The target was the bacterial citrate lyase acyl carrier protein, the subunit that carries intermediates as the enzyme cleaves citrate. Its site paired a strand (isoleucine, leucine and polar residues) with a neighboring helix and nearby loops, together offering both greasy and charged surfaces.

Target sequence: MKINQPAVAGTLESGDVMIRIAPLDTQDIDLQINSSVEKQFGDAIRTTILDVLARYNVRGVQLNVDDKGALDCILRARLEALLARASGIPALPWEDCQ

Starting nanobody: QVQLVESGGGLVQAGGSLRLSCAASGRTSSITHMGWFRQAPGKEREFVAAINWDSGSTYYADSVKGRFTISRDNAKNTVYLQMNSLKPEDTAVYYCAALVEDVRGPGYYHYRPYWGQGTQVTVSS

Co-folded model of the target and the binder:
């Protein structure tokens, strides 16, 4: 999947996550996470993000993640919607939360 | 810096099996994920399978679910792809990939993908 443009998904409301993406000139991934939950959840958030990026072969991006306690399935859904917006694809296949 | 070396590719008849291996060397302690991608001639490189290095959680492309299995041997820094029920459509160069984390500050993470040289898998009809 090629990321062609900046995009935003989600909100800063409780139980949600806001994610911003922008393309980079390299094939690296730059990730900034600001989470309102305990430090112990930060590793799970990173893992989920990286797993989704790997599944869709997304590289060369900067992500800014502002998490307000989103469940894993919310995080996945927001990120998949974001990738669709940033790539110009109307919809992506994804699995339901659960 | 990480180096990846694939092995196990070859020619096999449809319905057959192959097992790919990828050994990682160098600064392997920061690997977060390893995986397999493939590229057929004239096509873009596509995701096949990935494994979270720490948790062992696995992820598969829909086209290979139920036929391919990714596994790891952390002591050898090696990932494997068991490919069963192979189809001519699976013909491609298979690339091993590793994602390496660099923590640059509180909440700031940088990830660099490293790629192997590729190994050819050819499935004859």
């Amino acid at each position: 999947m090629k990321i062609n443009q900046p995009a935003v998904a989600g909100t800063l409301e409780s139980g949600d996550v806001m994610i911003r993406i922008a393309p980079l000139d390299t094939q690296d991934i730059d990730l900034q996470i600001n989470s309102s939950v305990e430090k112990q959840f930060g590793d799970a958030i990173r893992t989920t993000i990286l797993d989704v990026l790997a599944r869709y072969n997304v590289r060369g991006v900067q992500l800014n993640v502002d998490d307000k306690g989103a469940l894993d399935c919310i995080l996945r859904a927001r990120l998949e919607a974001l990738l669709a917006r940033a790539s110009g694809i109307p919809a992506l296949p994804w699995e339901d939360c659960q | 810096q990480v180096q990846l070396v694939e092995s196990g590719g070859g020619l096999v008849q449809a319905g057959g099996s192959l097992r790919l291996s990828c050994a990682a060397s160098g600064r392997t302690s920061s690997i977060t994920h390893m995986g397999w991608f493939r590229q057929a001639p004239g096509k873009e490189r596509e995701f096949v399978a990935a494994i979270n290095w720490d948790s062992g959680s696995t992820y598969y492309a829909d086209s290979v679910k139920g036929r391919f299995t990714i596994s790891r041997d952390n002591a050898k820094n090696t990932v494997y792809l068991q490919m069963n029920s192979l189809k001519p459509e699976d013909t491609a160069v298979y690339y091993c990939a590793a994602l390496v984390e660099d923590v640059r500050g509180p909440g700031y993470y940088h990830y660099r993908p490293y790629w192997g040289q590729g190994t050819q898998v050819t499935v004859s009809s």

Every structure and outcome here was computed, with no binding measurements behind it. Residues are numbered sequentially along each chain, not by an antibody scheme.

At the start, the binder's CDR3 loop ran beside the target's I29–I33 strand, joined by backbone hydrogen bonds. CDR1, CDR2 and part of the framework faced the target's R46–R55 helix. Each mutant was built on the best design so far, called the working design.

## Y111→Q

In CDR3, the binder's Y111 nestled against the target's I29, L31 and L50, with a backbone hydrogen bond to I29. With Y111→Q, the binder was predicted to hold the target far less firmly, and the change was dropped. No reliable binding arrangement emerged. Polar glutamine probably could not replace a broad ring on this hydrophobic patch.

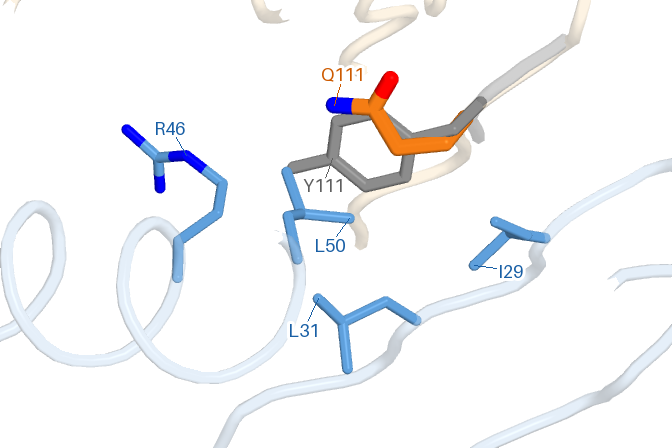
Binder Y111→Q near target I29, L31, R46 and L50, with the old side chain gray, the new one orange and target residues blue. Only one of the repeated predictions is pictured each time, with dashes for its possible hydrogen bonds; the discussion ignores those that don't recur across predictions.

## H110→Y

Next door, the binder's H110 hydrogen-bonded to the target's D28 and D30. For predicted binding, H110→Y was neutral, so histidine stayed. Tyrosine kept the bond to D28 and lay against both aspartates, while a few contacts appeared elsewhere. Another ring able to donate a hydrogen bond apparently served about as well.

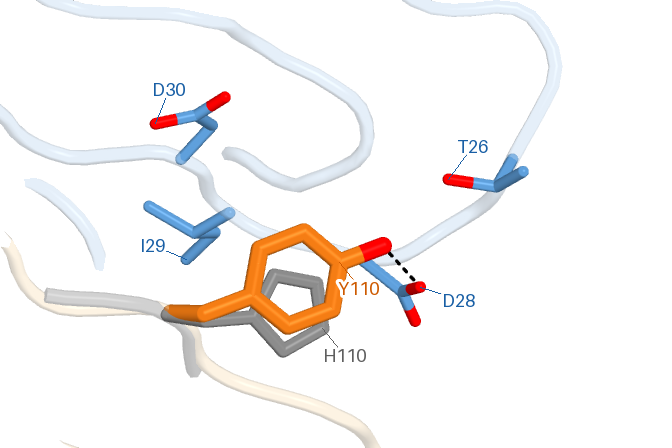
Binder H110→Y near target D28, I29 and D30.

## Y108→Q and Y109→N

The binder's Y108 rested on the target's Q32, while Y109 made a backbone bond to L31 and both touched and hydrogen-bonded to R46. Together, Y108→Q and Y109→N seemed highly unfavorable to modelled binding, and were discarded. The complex could no longer be placed with confidence. Two smaller amides likely covered too little of the strand, though neither could be blamed individually.

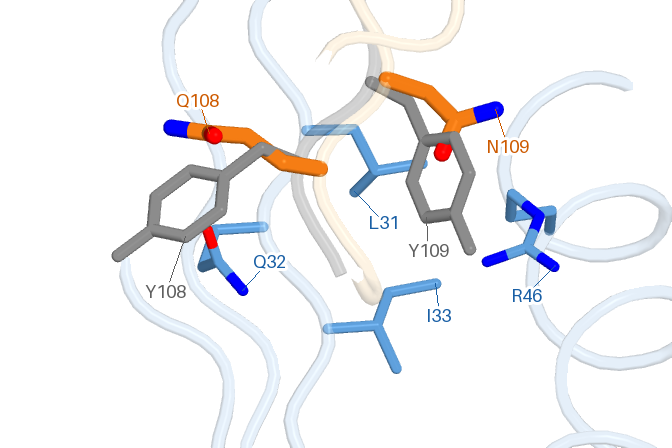
Binder Y108→Q and Y109→N near target L31, Q32, I33 and R46.

## N52→L

In CDR2, the binder's N52 only grazed T47 and D51 on the target's helix. Versus the working design, N52→L was predicted to bind better, and it was carried forward. Leucine settled against D51. It cannot hydrogen-bond through its side chain, so the gain probably came from a snugger fit against the helix.

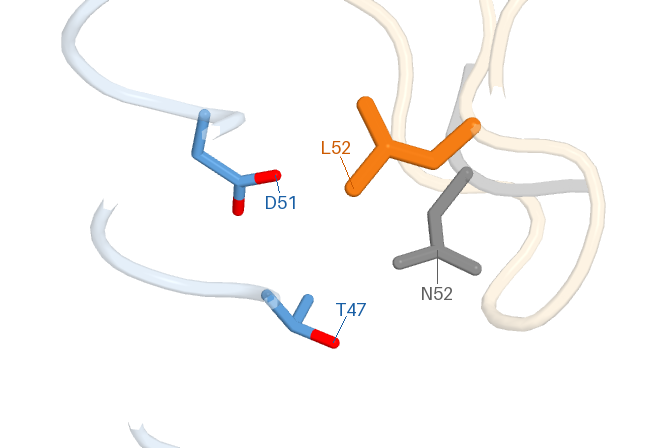
Binder N52→L near target T47 and D51.

## Y111→V

This mutant returned to the binder's Y111, which covered the target's I29, L31 and L50. In the prediction, Y111→V hurt badly, and tyrosine stayed. Again no dependable complex formed. Valine is hydrophobic but short, suggesting that the patch needed reach and surface area as well as greasiness.

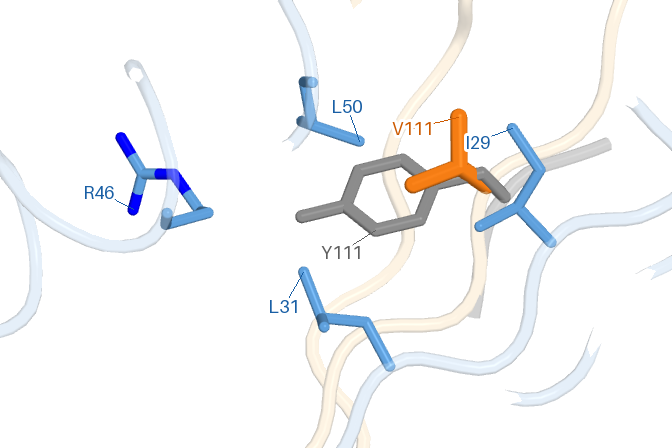
Binder Y111→V near target I29, L31, R46 and L50.

## L99→D

At the base of CDR3, the binder's L99 by now just brushed the target's I29. With L99→D in place, predicted affinity rose, and the change joined the working design. Aspartate formed a salt bridge with the target's R59, plausibly a better use of the position. The binder's L52 and Y59 also gained contact with target A54, while its H33 lost target L50 and its W115 lost target R59.

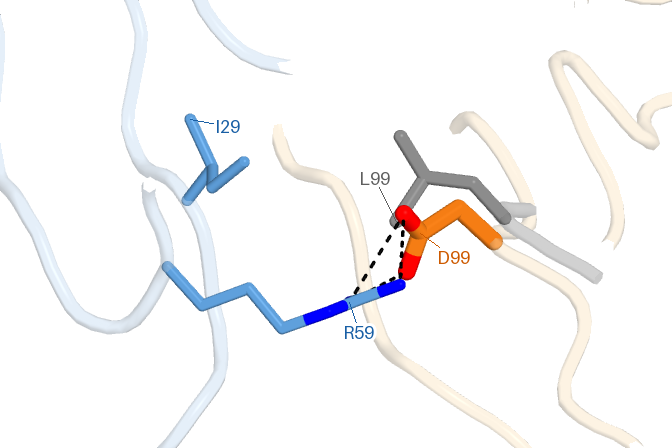
Binder L99→D near target I29 and R59.

## H110→N

The binder's H110 still bonded to the target's D28 and D30. With H110→N, the modelled binder held the target much less firmly, so the change was rejected. Asparagine found no lasting partner, the binder shifted, and contacts with target I33, E38 and A54 disappeared. Since tyrosine had been tolerated, a ring's size and reach may have mattered more than polarity alone.

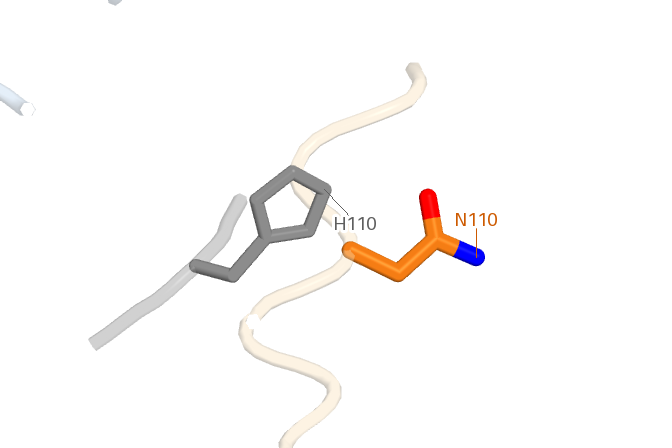
Binder H110→N, with the old binder overlaid on the new pose and no target residue near enough to draw.

## D102→E and Y108→H

In CDR3, the binder's D102 had no consistent target contact, while Y108 touched and hydrogen-bonded to the target's Q32. For predicted binding, D102→E with Y108→H was beneficial, and both were kept. E102 still had no steady partner, but H108 bonded to target D30, and the backbone of binder P106 and G107 gained bonds to Q32. Histidine may have let the loop sit closer to the strand, although this pair alone could not assign the credit.

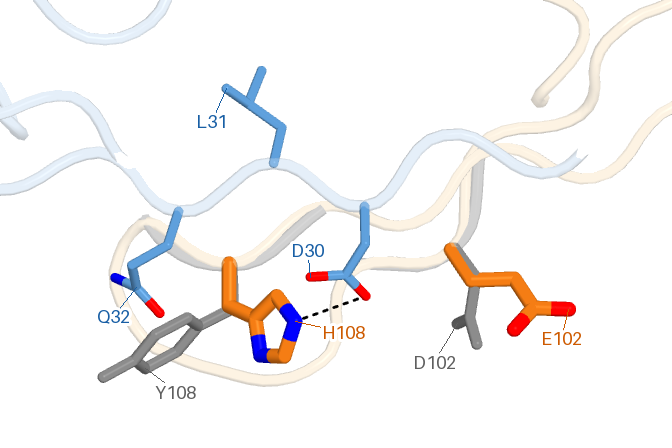
Binder Y108→H and D102→E, with target D30, L31 and Q32.

## Y59→H and Y111→I

In CDR2, the binder's Y59 hydrogen-bonded to the target's D51 and leaned on D51, A54 and R55. Its Y111 spanned target I29, L31 and L50. Combining Y59→H and Y111→I seemed unfavorable to computed binding, and neither was retained.

H59 kept the hydrogen bond but no longer lay against D51. I111 held on to I29 but lost L31 and L50, and the binder's H110 lost its bond to target D30, though its H33 regained L50. Thinner coverage of the hydrophobic patch fitted the earlier results at 111, but either change could have contributed.

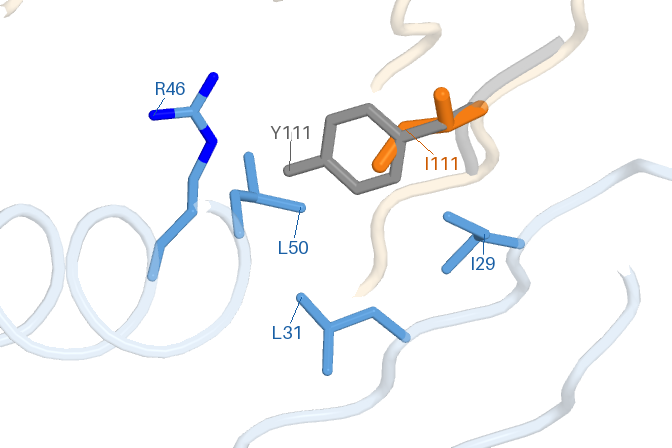
Binder Y111→I near target I29, L31, R46 and L50.

## D99→L

The binder's D99 was salt-bridged to the target's R59. Versus the working design, the reversal D99→L was predicted to bind about equally well, and aspartate remained. Leucine gave up the bridge and merely skimmed target I29. The bridge thus looked dispensable in this background, and the contacts did not explain why the earlier gain was not mirrored by a loss.

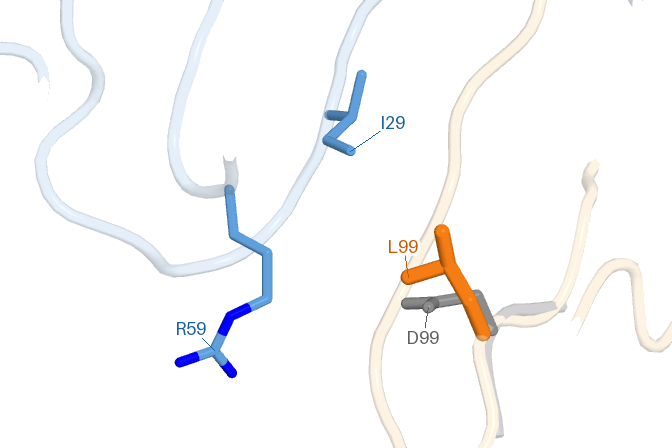
Binder D99→L near target I29 and R59.

## D99→L and H108→Y

This mutant changed both the binder's D99, paired with target R59, and its H108, bonded to target D30. In the prediction, D99→L with H108→Y hurt, so the working design stood. L99 again only brushed target I29. Y108 returned to target Q32, and the backbone bonds from binder P106 and G107 to Q32 vanished. Because D99→L alone had been neutral, the loss pointed to position 108, at least with leucine at 99.

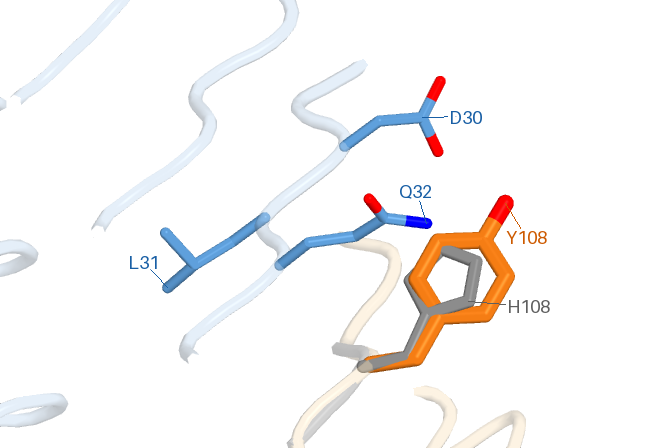
Binder H108→Y near target D30, L31 and Q32.

## Y59→L and G107→N

The binder's Y59 engaged the target's D51, A54 and R55, while the backbone of G107 bonded to Q32, I33 and E38. With Y59→L and G107→N, predicted affinity fell steeply, and both were dropped.

L59 hardly reached A54. N107 kept the I33 bond and pressed against I33 and E38, but the Q32 and E38 bonds went, and the binder's Y109 lost side-chain contact with target L31 and I33. Losing the helix contacts, crowding the loop where glycine had fitted, or both could have been responsible.

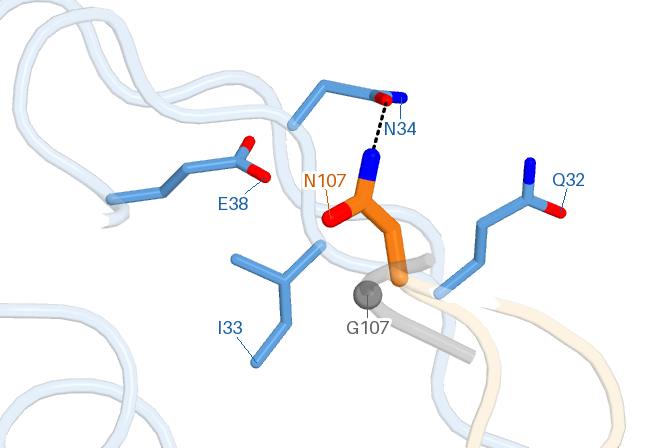
Binder G107→N near target Q32, I33, N34 and E38.

## S55→H

In CDR2, the binder's S55 made only glancing contact with the target's D51. With S55→H, the binder was predicted to hold the target about as firmly, and serine stayed. Histidine just grazed target T47. The position probably lay too near the rim for the extra bulk to matter.

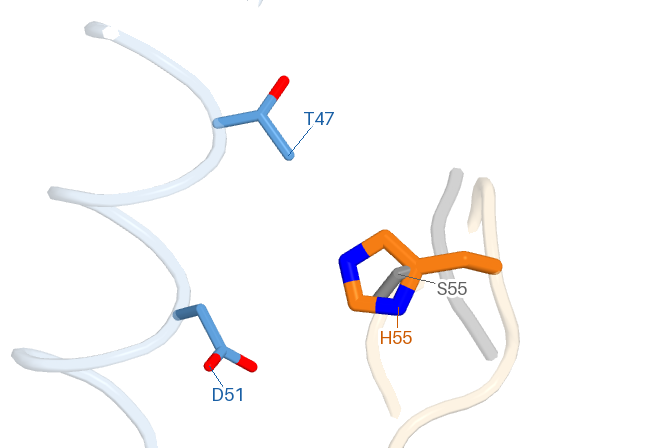
Binder S55→H near target T47 and D51.

## Y109→L

The binder's Y109 made a backbone bond to the target's L31 and lay against L31, I33 and R46. For predicted binding, Y109→L was neutral, and it was not adopted. Leucine kept the backbone bond and the L31 and R46 contacts, though it lost I33 and the binder's G107 lost its bond to target E38. A sizeable nonpolar side chain apparently sufficed without a ring.

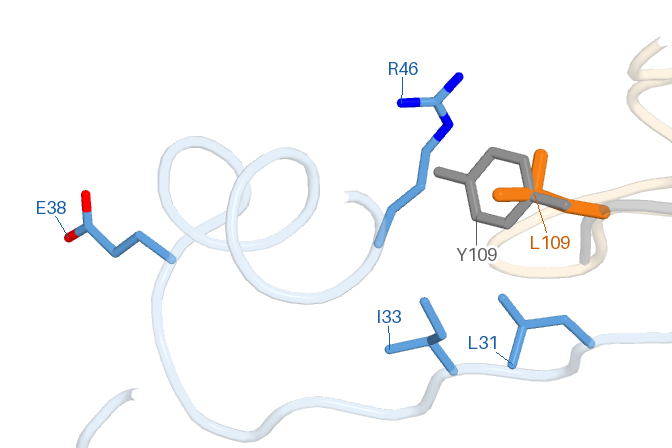
Binder Y109→L near target L31, I33, E38 and R46.

## Y109→K

The same binder tyrosine, set among the target's L31, I33 and R46, was next changed to lysine. Y109→K seemed strongly unfavorable to modelled binding and was discarded. Lysine made no stable contact, the binder moved, and its R112 lost a salt bridge to target D28. A positive charge was probably unwelcome between hydrophobic residues and an arginine.

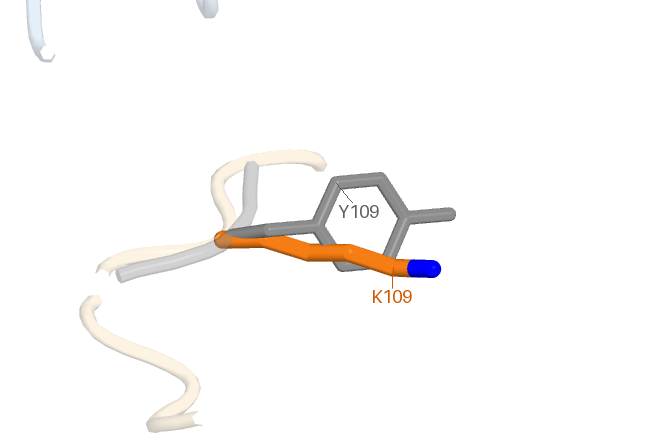
Binder Y109→K, with the old binder overlaid on the new pose and no target residue near enough to draw.

## H33→Q and S55→T

In CDR1, the binder's H33 by now scarcely met the target's R59, and its S55 only skimmed target D51. Versus the working design, H33→Q with S55→T was predicted to bind better, and both were kept. Q33 brushed target A54 and R59, and T55 brushed T47. Such faint contacts did not explain the gain or show which change supplied it.

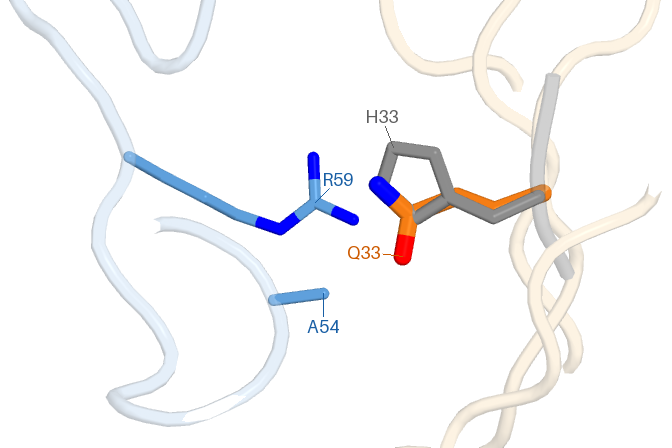
Binder H33→Q near target A54 and R59.

## What this target wants

The best design carried H33→Q, N52→L, S55→T, L99→D, D102→E and Y108→H. It had a confidently modelled interface and was predicted to bind far better than the starting nanobody.

Final nanobody: QVQLVESGGGLVQAGGSLRLSCAASGRTSSITQMGWFRQAPGKEREFVAAILWDTGSTYYADSVKGRFTISRDNAKNTVYLQMNSLKPEDTAVYYCAADVEEVRGPGHYHYRPYWGQGTQVTVSS

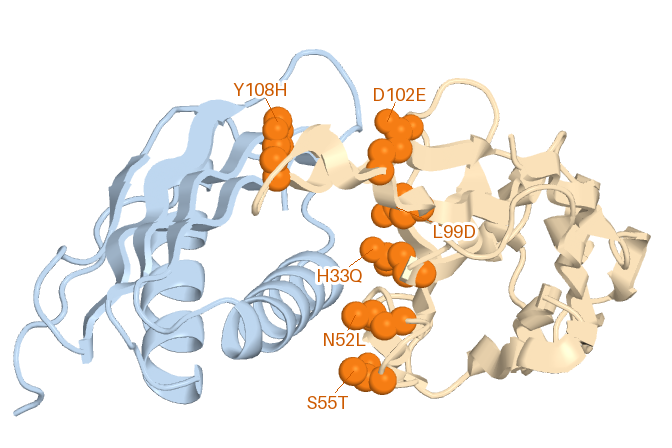
The final complex, with the target pale blue, the binder pale orange and side chains that differ from the start as orange spheres.

The predictions favored a CDR3 whose backbone paired with the target's strand through binder positions 107, 109 and 111. They favored tyrosine at 111 to span target I29, L31 and L50, and tyrosine or leucine at 109. Facing the target's D28 and D30, they preferred a hydrogen-bonding ring at 110 and, most likely, histidine at 108.

Along the helix, the favored binder had leucine at 52 and tyrosine at 59. Its E101 and R112 met opposite charges on target R46 and D28, while the bridge from binder D99 to target R59 appeared optional.

The predictions argued against glutamine or valine at binder position 111, asparagine at 110 and lysine at 109. Replacing the binder's Y59 or G107 also looked risky, although those changes were only tried in pairs.